# Fitting a minibinder to the loops of CcsA

The surface this binder covers on cytochrome c biogenesis protein CcsA, from Xanthomonadaceae, is mostly loop. One stretch offers prolines, tyrosines and exposed backbone, a neighboring helix adds more aromatic rings, and the tail of the chain mixes leucines with charged side chains. A helical minibinder of 76 residues lies across all three.

Target sequence: MRTTSSAGLPTGRVDAGEQAANVKSAATGQTCIDCHGAGGNVPLDPTYPKIGGQYRDYLAHALQAYRDGDREHALMSQQAVDLSDQQIADLAAYFAAQPSQLRDLRGAHDN

Starting binder: SNLTLEEIMDFLSDDAVKKAKNPDELERKYKIIRSILFSRYGKTEENRKAIISDLTNFKEYVARYRYYSDLRKKAQ

Modelled complex:
Amino acid sequence: MRTTSSAGLPTGRVDAGEQAANVKSAATGQTCIDCHGAGGNVPLDPTYPKIGGQYRDYLAHALQAYRDGDREHALMSQQAVDLSDQQIADLAAYFAAQPSQLRDLRGAHDN
Amino acid sequence: SNLTLEEIMDFLSDDAVKKAKNPDELERKYKIIRSILFSRYGKTEENRKAIISDLTNFKEYVARYRYYSDLRKKAQ
């Protein structure tokens, strides 16, 4: 059965995404939450973006790009390398469902 | 020329990203704003961390803008 998604991925599942966000990557020994924090909004380092509330299709695209090598980052390339399509869809659904803090600048997203 | 703080913060807002002509314009403006922010406000570690975080999130916003801009081009 094919699901409709702009990334060509299966339907993401928020509960499975939460679990996947807390599983250590074999490549790095770290989870998504270890670096991006609770809900993706408490990054460990200021060079890690907040990802809570980010658009689901964009998150999925970014993870696919890291996995495929189209987008490179010393940490994220390794974090994404072994993710399945289902895991990417699930993670994207989970983080997109989180409260957004992307309004750090002047409250431009203050609705 | 000197930009005001309001102009700098407006440039980094979602509205500024939506109004940009293309993603390359956003990246050029990012480099200029990065330099101004560190020069004017980067004197304390707390401010430097806040600036780095804001710019990191802005770079991610530009990457998202580029993704959807590319999708629109493919749909034509």
């Amino acid at each position: 059965m094919r699901t409709t998604s702009s990334a060509g991925l299966p339907t993401g599942r928020v509960d499975a995404g939460e679990q996947a966000a807390n599983v250590k990557s074999a490549a790095t020994g770290q989870t998504c939450i270890d670096c991006h924090g609770a809900g993706g909004n408490v990054p460990l380092d200021p060079t890690y973006p907040k990802i809570g509330g980010q658009y689901r299709d964009y998150l999925a695209h970014a993870l696919q790009a890291y996995r495929d090598g189209d987008r490179e980052h010393a940490l994220m390339s390794q974090q994404a390398v072994d993710l399945s399509d289902q895991q990417i869809a699930d993670l994207a659904a989970y983080f997109a469902a989180q409260p957004s803090q992307l309004r750090d600048l002047r409250g431009a997203h203050d609705n | 020329s000197n930009l005001t703080l309001e102009e700098i913060m407006d440039f980094l807002s979602d509205d500024a990203v939506k109004k940009a002509k293309n993603p390359d314009e956003l990246e050029r403006k990012y480099k200029i704003i990065r330099s101004i922010l560190f020069s004017r406000y980067g004197k304390t570690e707390e401010n430097r961390k806040a600036i780095i975080s804001d710019l990191t999130n802005f770079k991610e916003y530009v990457a998202r803008y580029r993704y959807y801009s590319d999708l629109r081009k493919k749909a034509q």

All structures and binding effects here are computed, and would take experiments to confirm.

The binder's helix 3 supplies most of the starting interface, running from the target's Pro46 loop to its Tyr58 and His61, while helix 1 meets the target's tail at Leu105. In each round, a script makes a set of swaps in the incumbent, the best design so far.

## Round 1

Q: What do M9W in helix 1 and A63W and R64Y in helix 3 do?

A: Predicted binding is greatly reduced. In the starting binder, Met9 rests on target Leu105 and Arg106, Ala63 meets target Tyr58, and Arg64 hydrogen-bonds to target Gln54. The variant cannot be placed reliably, perhaps because three large rings are too much for these sites.

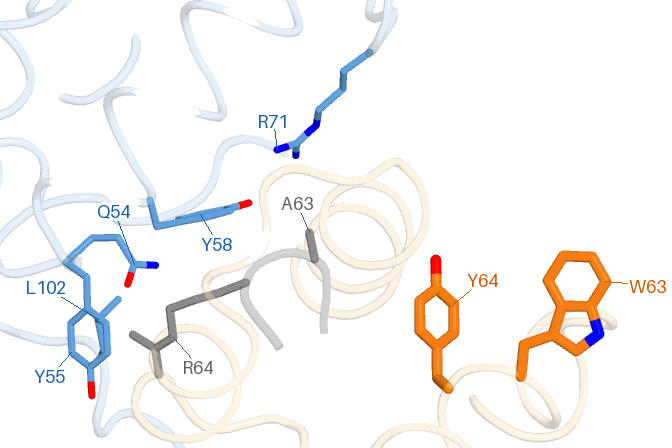
R64Y and A63W overlaid on the incumbent's pose near target Gln54, Tyr55 and Tyr58, with old side chains gray, new ones orange and target residues blue. The close-ups each come from a single predicted structure, whose polar contacts are dashed; the text follows the consensus of the predictions, so the two can differ.

## Round 2

Q: How do L12E, E60R and R64K fare?

A: The predicted effect is strongly negative. Binder Leu12 normally touches target Leu105, while Glu60 forms a salt bridge with target Arg71 and a hydrogen bond with target Tyr58. No dependable pose emerges. Putting a charge beside a leucine, or one arginine opposite another, could each be costly.

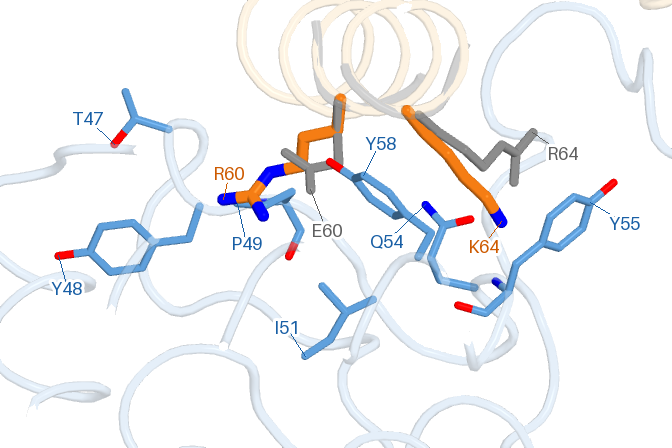
E60R and R64K on the incumbent's pose, near target Pro49, Gln54 and Tyr58.

## Round 3

Q: What about D54N, T56K and Y61F, all in helix 3?

A: They are predicted to impair binding severely. Of the three binder residues, Thr56 is the most engaged, hydrogen-bonding to the backbone of target Pro46 and nestling against Thr47, Tyr48 and Pro49 in that loop. A long, charged lysine may not fit there, though the new arrangement is uncertain.

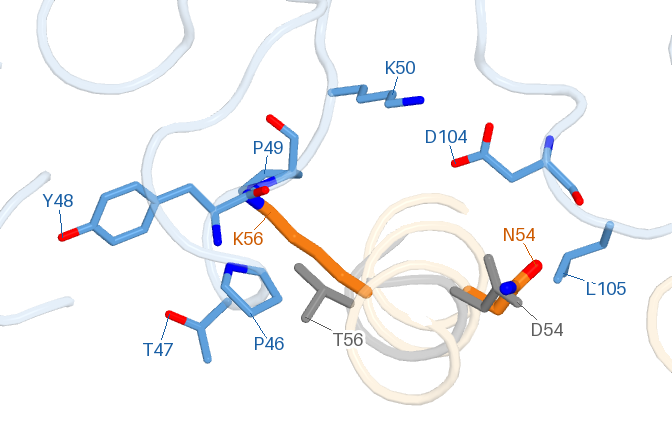
D54N and T56K on the incumbent's pose, with target Pro46, Tyr48 and Leu105.

## Round 4

Q: What happens with M9Y, Y67L and Y68D?

A: Predicted binding is sharply reduced. Late in helix 3, binder Tyr67 lies against target Tyr58 and His61, and Tyr68 against target Tyr55. Leucine and aspartate lack those broad aromatic faces, which may be why the variant finds no clear placement.

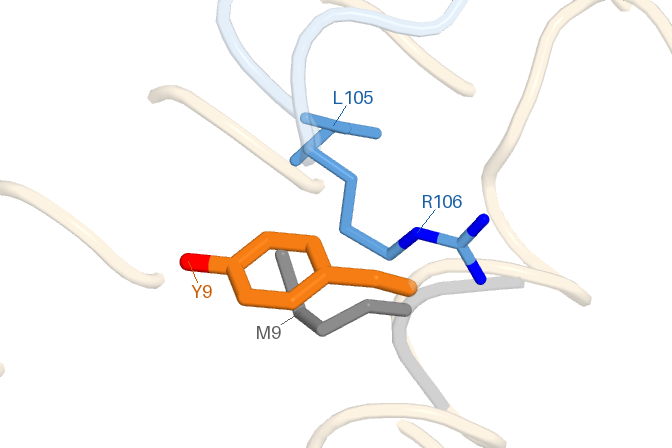
M9Y on the incumbent's pose, beside target Leu105 and Arg106.

## Round 5

Q: What comes of S13M, K29Y and A63E, one in each helix?

A: Predicted binding is greatly improved, and this becomes the incumbent. Binder Ser13 has no lasting contact, but its replacement, Met13, reaches target Leu105, a natural hydrophobic partner. Glu63 touches target Tyr58 as alanine does, and position 29 stays off the interface.

The pose also shifts. Binder Asp10 gains a salt bridge to target Arg103, and Tyr61 meets target Leu105 as Leu12 leaves it. Binder Glu60 stops pressing against target Tyr58 but keeps its hydrogen bond. A better hold on the tail may explain the gain, though no single swap can be credited.

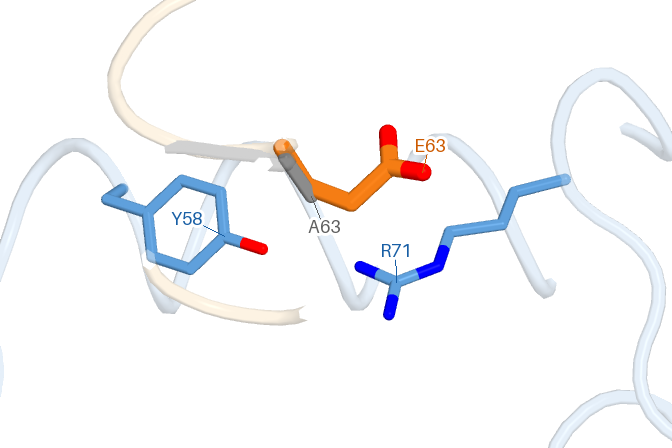
A63E beside target Tyr58 and Arg71.

## Round 6

Q: How does the incumbent respond to T4S in a loop, L12M in helix 1 and S39T in helix 2?

A: The predicted effect is large and negative. None of these positions holds a steady target contact before or after, and elsewhere binder Arg64 gains packing against target Gln54. The contacts do not explain the result.

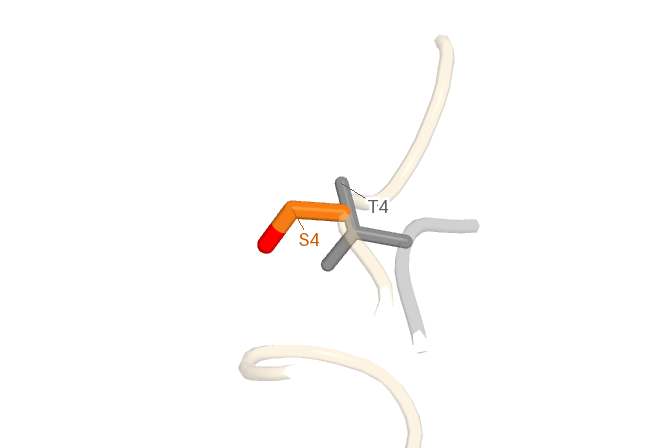
T4S, with no target residue close enough to draw.

## Round 7

Q: What do E6R, E60Q and Y68I bring?

A: Predicted binding is much reduced. The incumbent's Glu6 and Glu60 pair with target Arg103 and Arg71, respectively, and its Tyr68 covers target Tyr55. Removing both acids and a ring together may be too much, but there is no trustworthy pose to inspect.

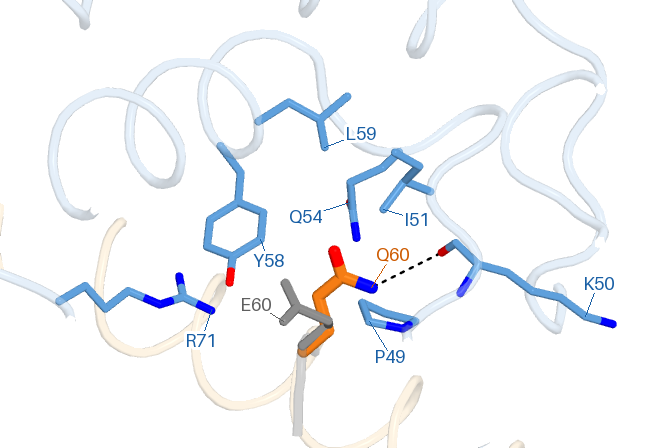
E60Q among target Pro49, Tyr58 and Arg71.

## Round 8

Q: Where do V17E, D54Y and N57L lead?

A: They are predicted to impair binding heavily. Binder Val17 only grazes target Leu105 and Arg106, whereas Glu17 settles against both and hydrogen-bonds to the latter's backbone. However, Tyr54 loses Asp54's salt bridge to target Arg103, and Leu57 trades Asn57's hydrogen bond to the target Lys50 backbone for contact with target Leu102 and Arg103. Helix 3 also loses some contact with the target's Pro46 loop. These losses seem to outweigh the new packing.

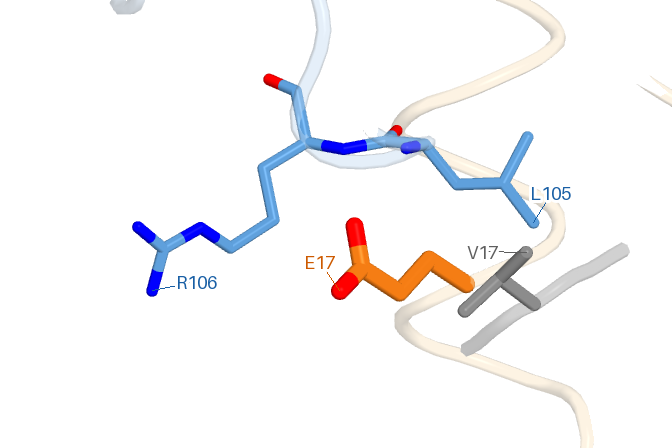
V17E next to target Leu105 and Arg106.

## Round 9

Q: What is the effect of D10W, D14M and Y68M?

A: Predicted binding is steeply reduced, and the binder's position becomes unclear. Its Asp10 ordinarily pairs with target Arg103, Asp14 touches target Leu105, and Tyr68 meets target Tyr55. Greasier side chains may not compensate for the missing charge pair and tyrosine ring.

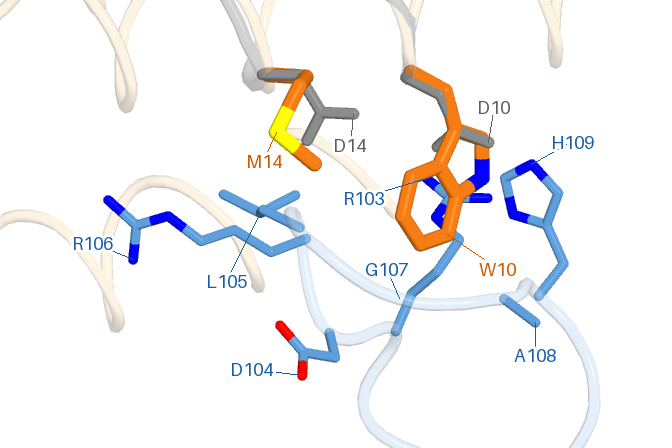
D10W and D14M on the incumbent's pose, along target Arg103 to His109.

## Round 10

Q: How do T56L, E63D and Y67K play out?

A: The predicted effect is strongly negative, with no settled pose. At binder position 56, leucine lacks a hydroxyl to offer the target Pro46 backbone. Lysine replaces the Tyr67 ring that spans target Asp57, Tyr58 and His61, and Asp63 has less reach toward target Tyr58. Any of these could contribute.

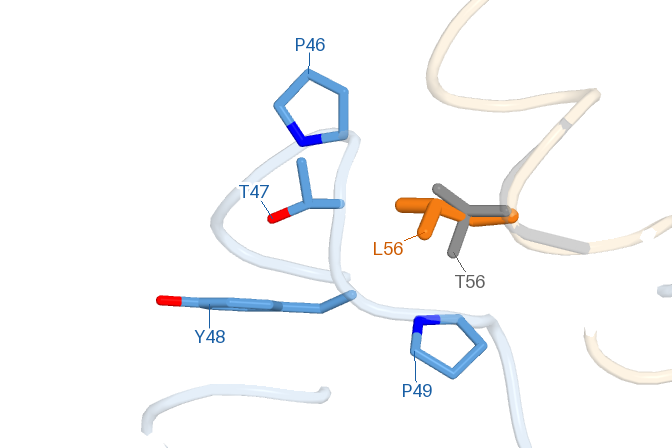
T56L on the incumbent's pose, against target Pro46 to Pro49.

## Round 11

Q: What follows from D54E, E60R and E63D?

A: Predicted binding is greatly reduced. Two swaps only resize binder acids, those facing target Arg103 and Tyr58, while E60R reverses the charge facing target Arg71. Repulsion is a plausible cause, although the new contacts cannot be established.

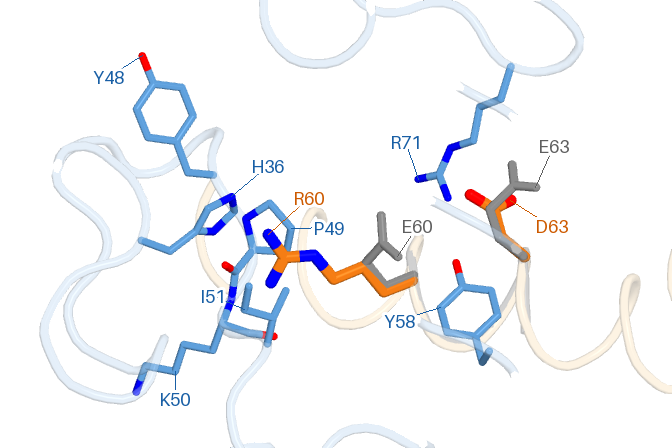
E60R and E63D on the incumbent's pose, near target Pro49, Tyr58 and Arg71.

## Round 12

Q: What do D14S, F58H and E60Q do together?

A: They are predicted to impair binding badly. Binder Asp14 and Phe58 both touch target Leu105, and Glu60 pairs with target Arg71. The variant's placement is unreliable, but a smaller serine and a more polar histidine may cover that leucine poorly.

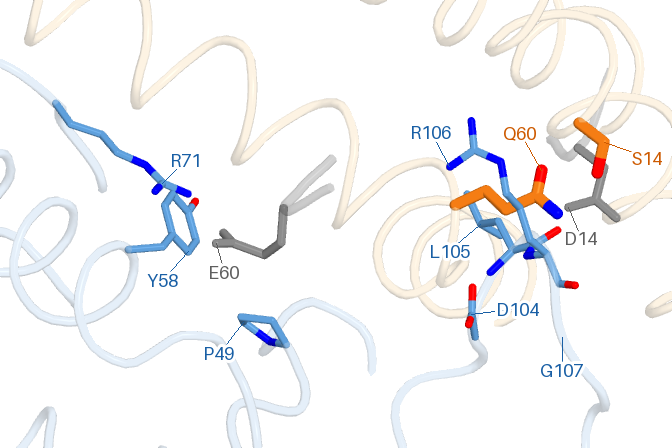
E60Q and D14S on the incumbent's pose, with target Tyr58, Arg71 and Leu105.

## Round 13

Q: How about S53T, D54P and E63Q?

A: Predicted binding is sharply reduced. In the incumbent, these positions meet target Pro46, Arg103 and Tyr58, respectively, and the variant has no convincing pose. Proline is the natural suspect, since it removes a salt-bridging acid and tends to disrupt helices.

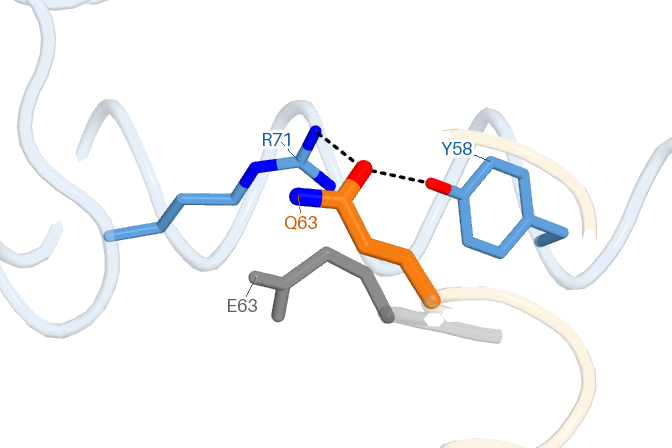
E63Q near target Tyr58 and Arg71.

## Round 14

Q: What happens with V17F, S53F and E63Q?

A: The predicted effect is negative. Binder Phe17 goes beyond valine's light touch to contact target Leu105, Gly107 and Ala108. Phe53 keeps target Pro46 and adds Pro43 and Lys50, while Gln63 keeps target Tyr58 and adds Arg71. Binder Tyr61 also gains a hydrogen bond to the target Arg103 backbone. These wider contacts leave the decline unexplained.

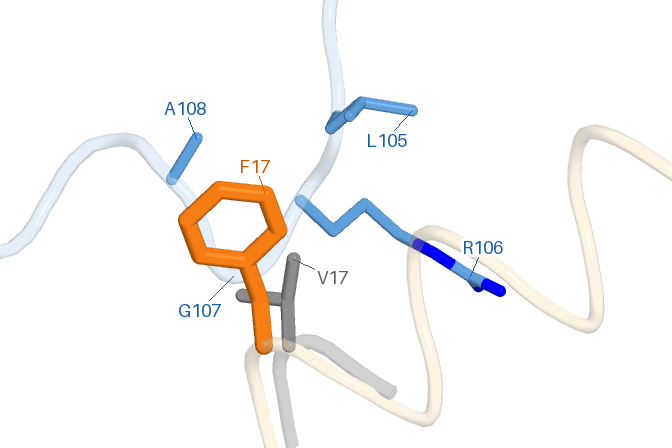
V17F beside target Leu105 to Ala108.

## Round 15

Q: How do K49R, E60A and Y68K fare along helix 3?

A: Predicted binding is much reduced, leaving no reliable pose. K49R preserves the charge beside target Pro46, but Ala60 cannot make Glu60's polar bonds to target Tyr58 and Arg71, and Lys68 offers target Tyr55 no ring. The latter two swaps seem the likelier causes.

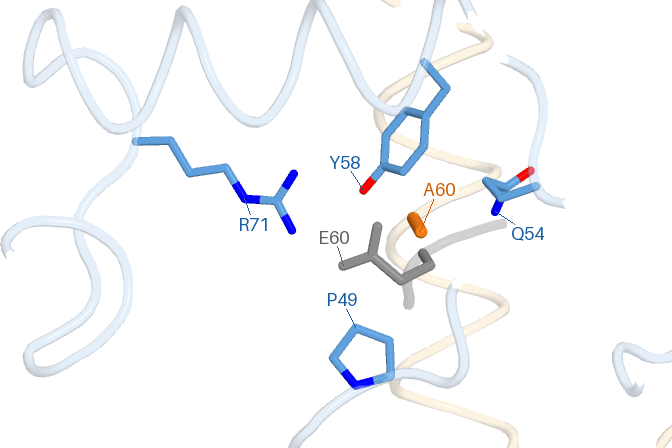
E60A near target Pro49, Tyr58 and Arg71.

## Round 16

Q: What results from E60Q, Y61W and E63G?

A: Predicted binding is essentially unchanged, so the incumbent stays. Binder Gln60 still touches target Pro49 and hydrogen-bonds to target Tyr58, and a hydrogen bond to target Arg71 replaces the salt bridge. Trp61 keeps target Leu105 and adds Ala108, Gly63 only brushes target Tyr58, and binder Asp10 loses its packing against target Arg103.

A charge at position 60 thus appears dispensable in this setting, so E60Q alone need not explain rounds 7 and 12.

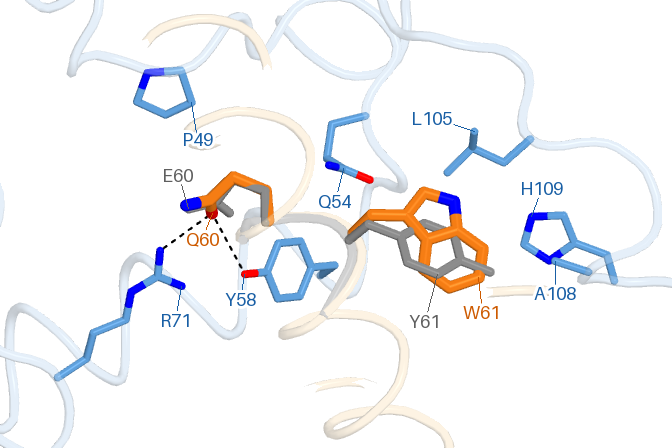
E60Q and Y61W with target Tyr58, Arg71, Leu105 and Ala108.

## Round 17

Q: Where do V17T, N57H and E60R take the design?

A: They are predicted to impair binding severely. Binder Val17 only skims the target's tail, but Asn57 bonds to the target Lys50 backbone and Glu60 to target Arg71. The new geometry is uncertain, though the outcome fits rounds 2 and 11 in suggesting that arginine suits position 60 poorly.

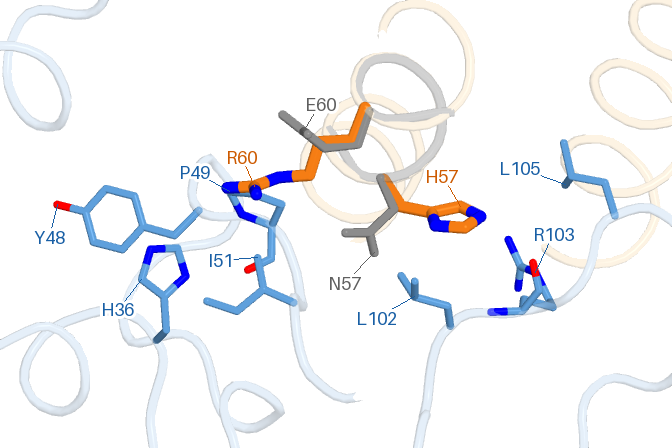
E60R and N57H on the incumbent's pose, near target Tyr48, Pro49 and Leu102.

## Round 18

Q: What do S35I, S39T and R40K, all in helix 2, do?

A: Predicted binding is improved, making this the incumbent. None of these positions steadily touches the target before or after, so contacts give no explanation, though an effect on the binder's own fold is possible. S39T also appears in round 6, a reminder that a group's outcome says little about each member.

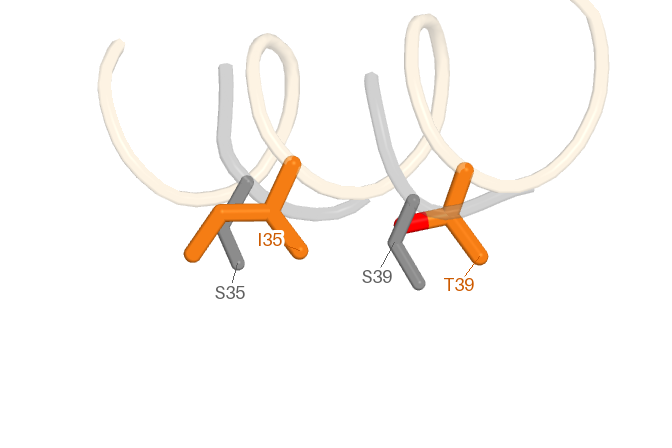
S35I and S39T, with no target residue close enough to draw.

## The resulting design

The best design comes from round 18 and carries S13M, K29Y, S35I, S39T, R40K and A63E. Its predicted binding is greatly improved over the start, and its interface is modelled with confidence.

Final binder: SNLTLEEIMDFLMDDAVKKAKNPDELERYYKIIRIILFTKYGKTEENRKAIISDLTNFKEYVERYRYYSDLRKKAQ

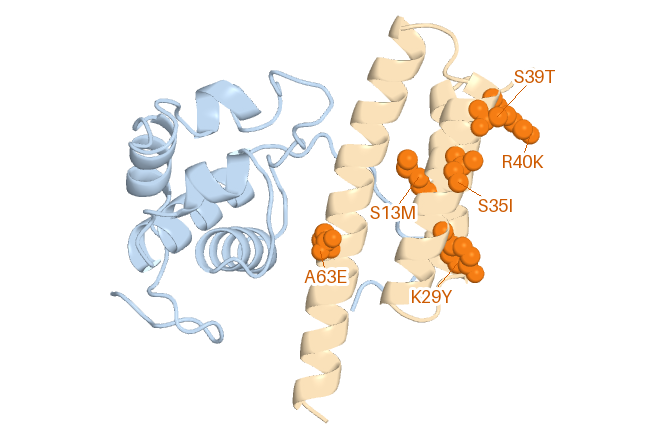
The final complex, with the target pale blue, the binder pale orange and side chains that differ from the start as orange spheres.

## What this target wants

The predictions favor a helix 3 that combines specific polar bonds with aromatic packing. Binder Thr56 and Asn57 offer compact hydrogen-bonding groups to the backbone of target Pro46 and Lys50. Position 60 suits a side chain that bonds to both target Tyr58 and Arg71: glutamate or, in one combination, glutamine. Binder Arg64 links target Gln54 and Asp110, while the rings of Tyr67 and Tyr68 cover target Tyr55, Tyr58 and His61.

At the target's tail, the predictions favor acids at binder positions 10 and 54 for target Arg103, and a hydrophobic cradle of Met13, Val17, Phe58 and Tyr61 around target Leu105.

They argue against arginine or alanine at binder position 60, larger residues at 56 and 57, proline within helix 3, and replacing Arg64, Tyr67 or Tyr68. Each warning is an inference from grouped swaps. Extra contact alone does not reliably improve predicted binding, and the favored designs extend their hold on the tail while keeping the polar bonds of helix 3.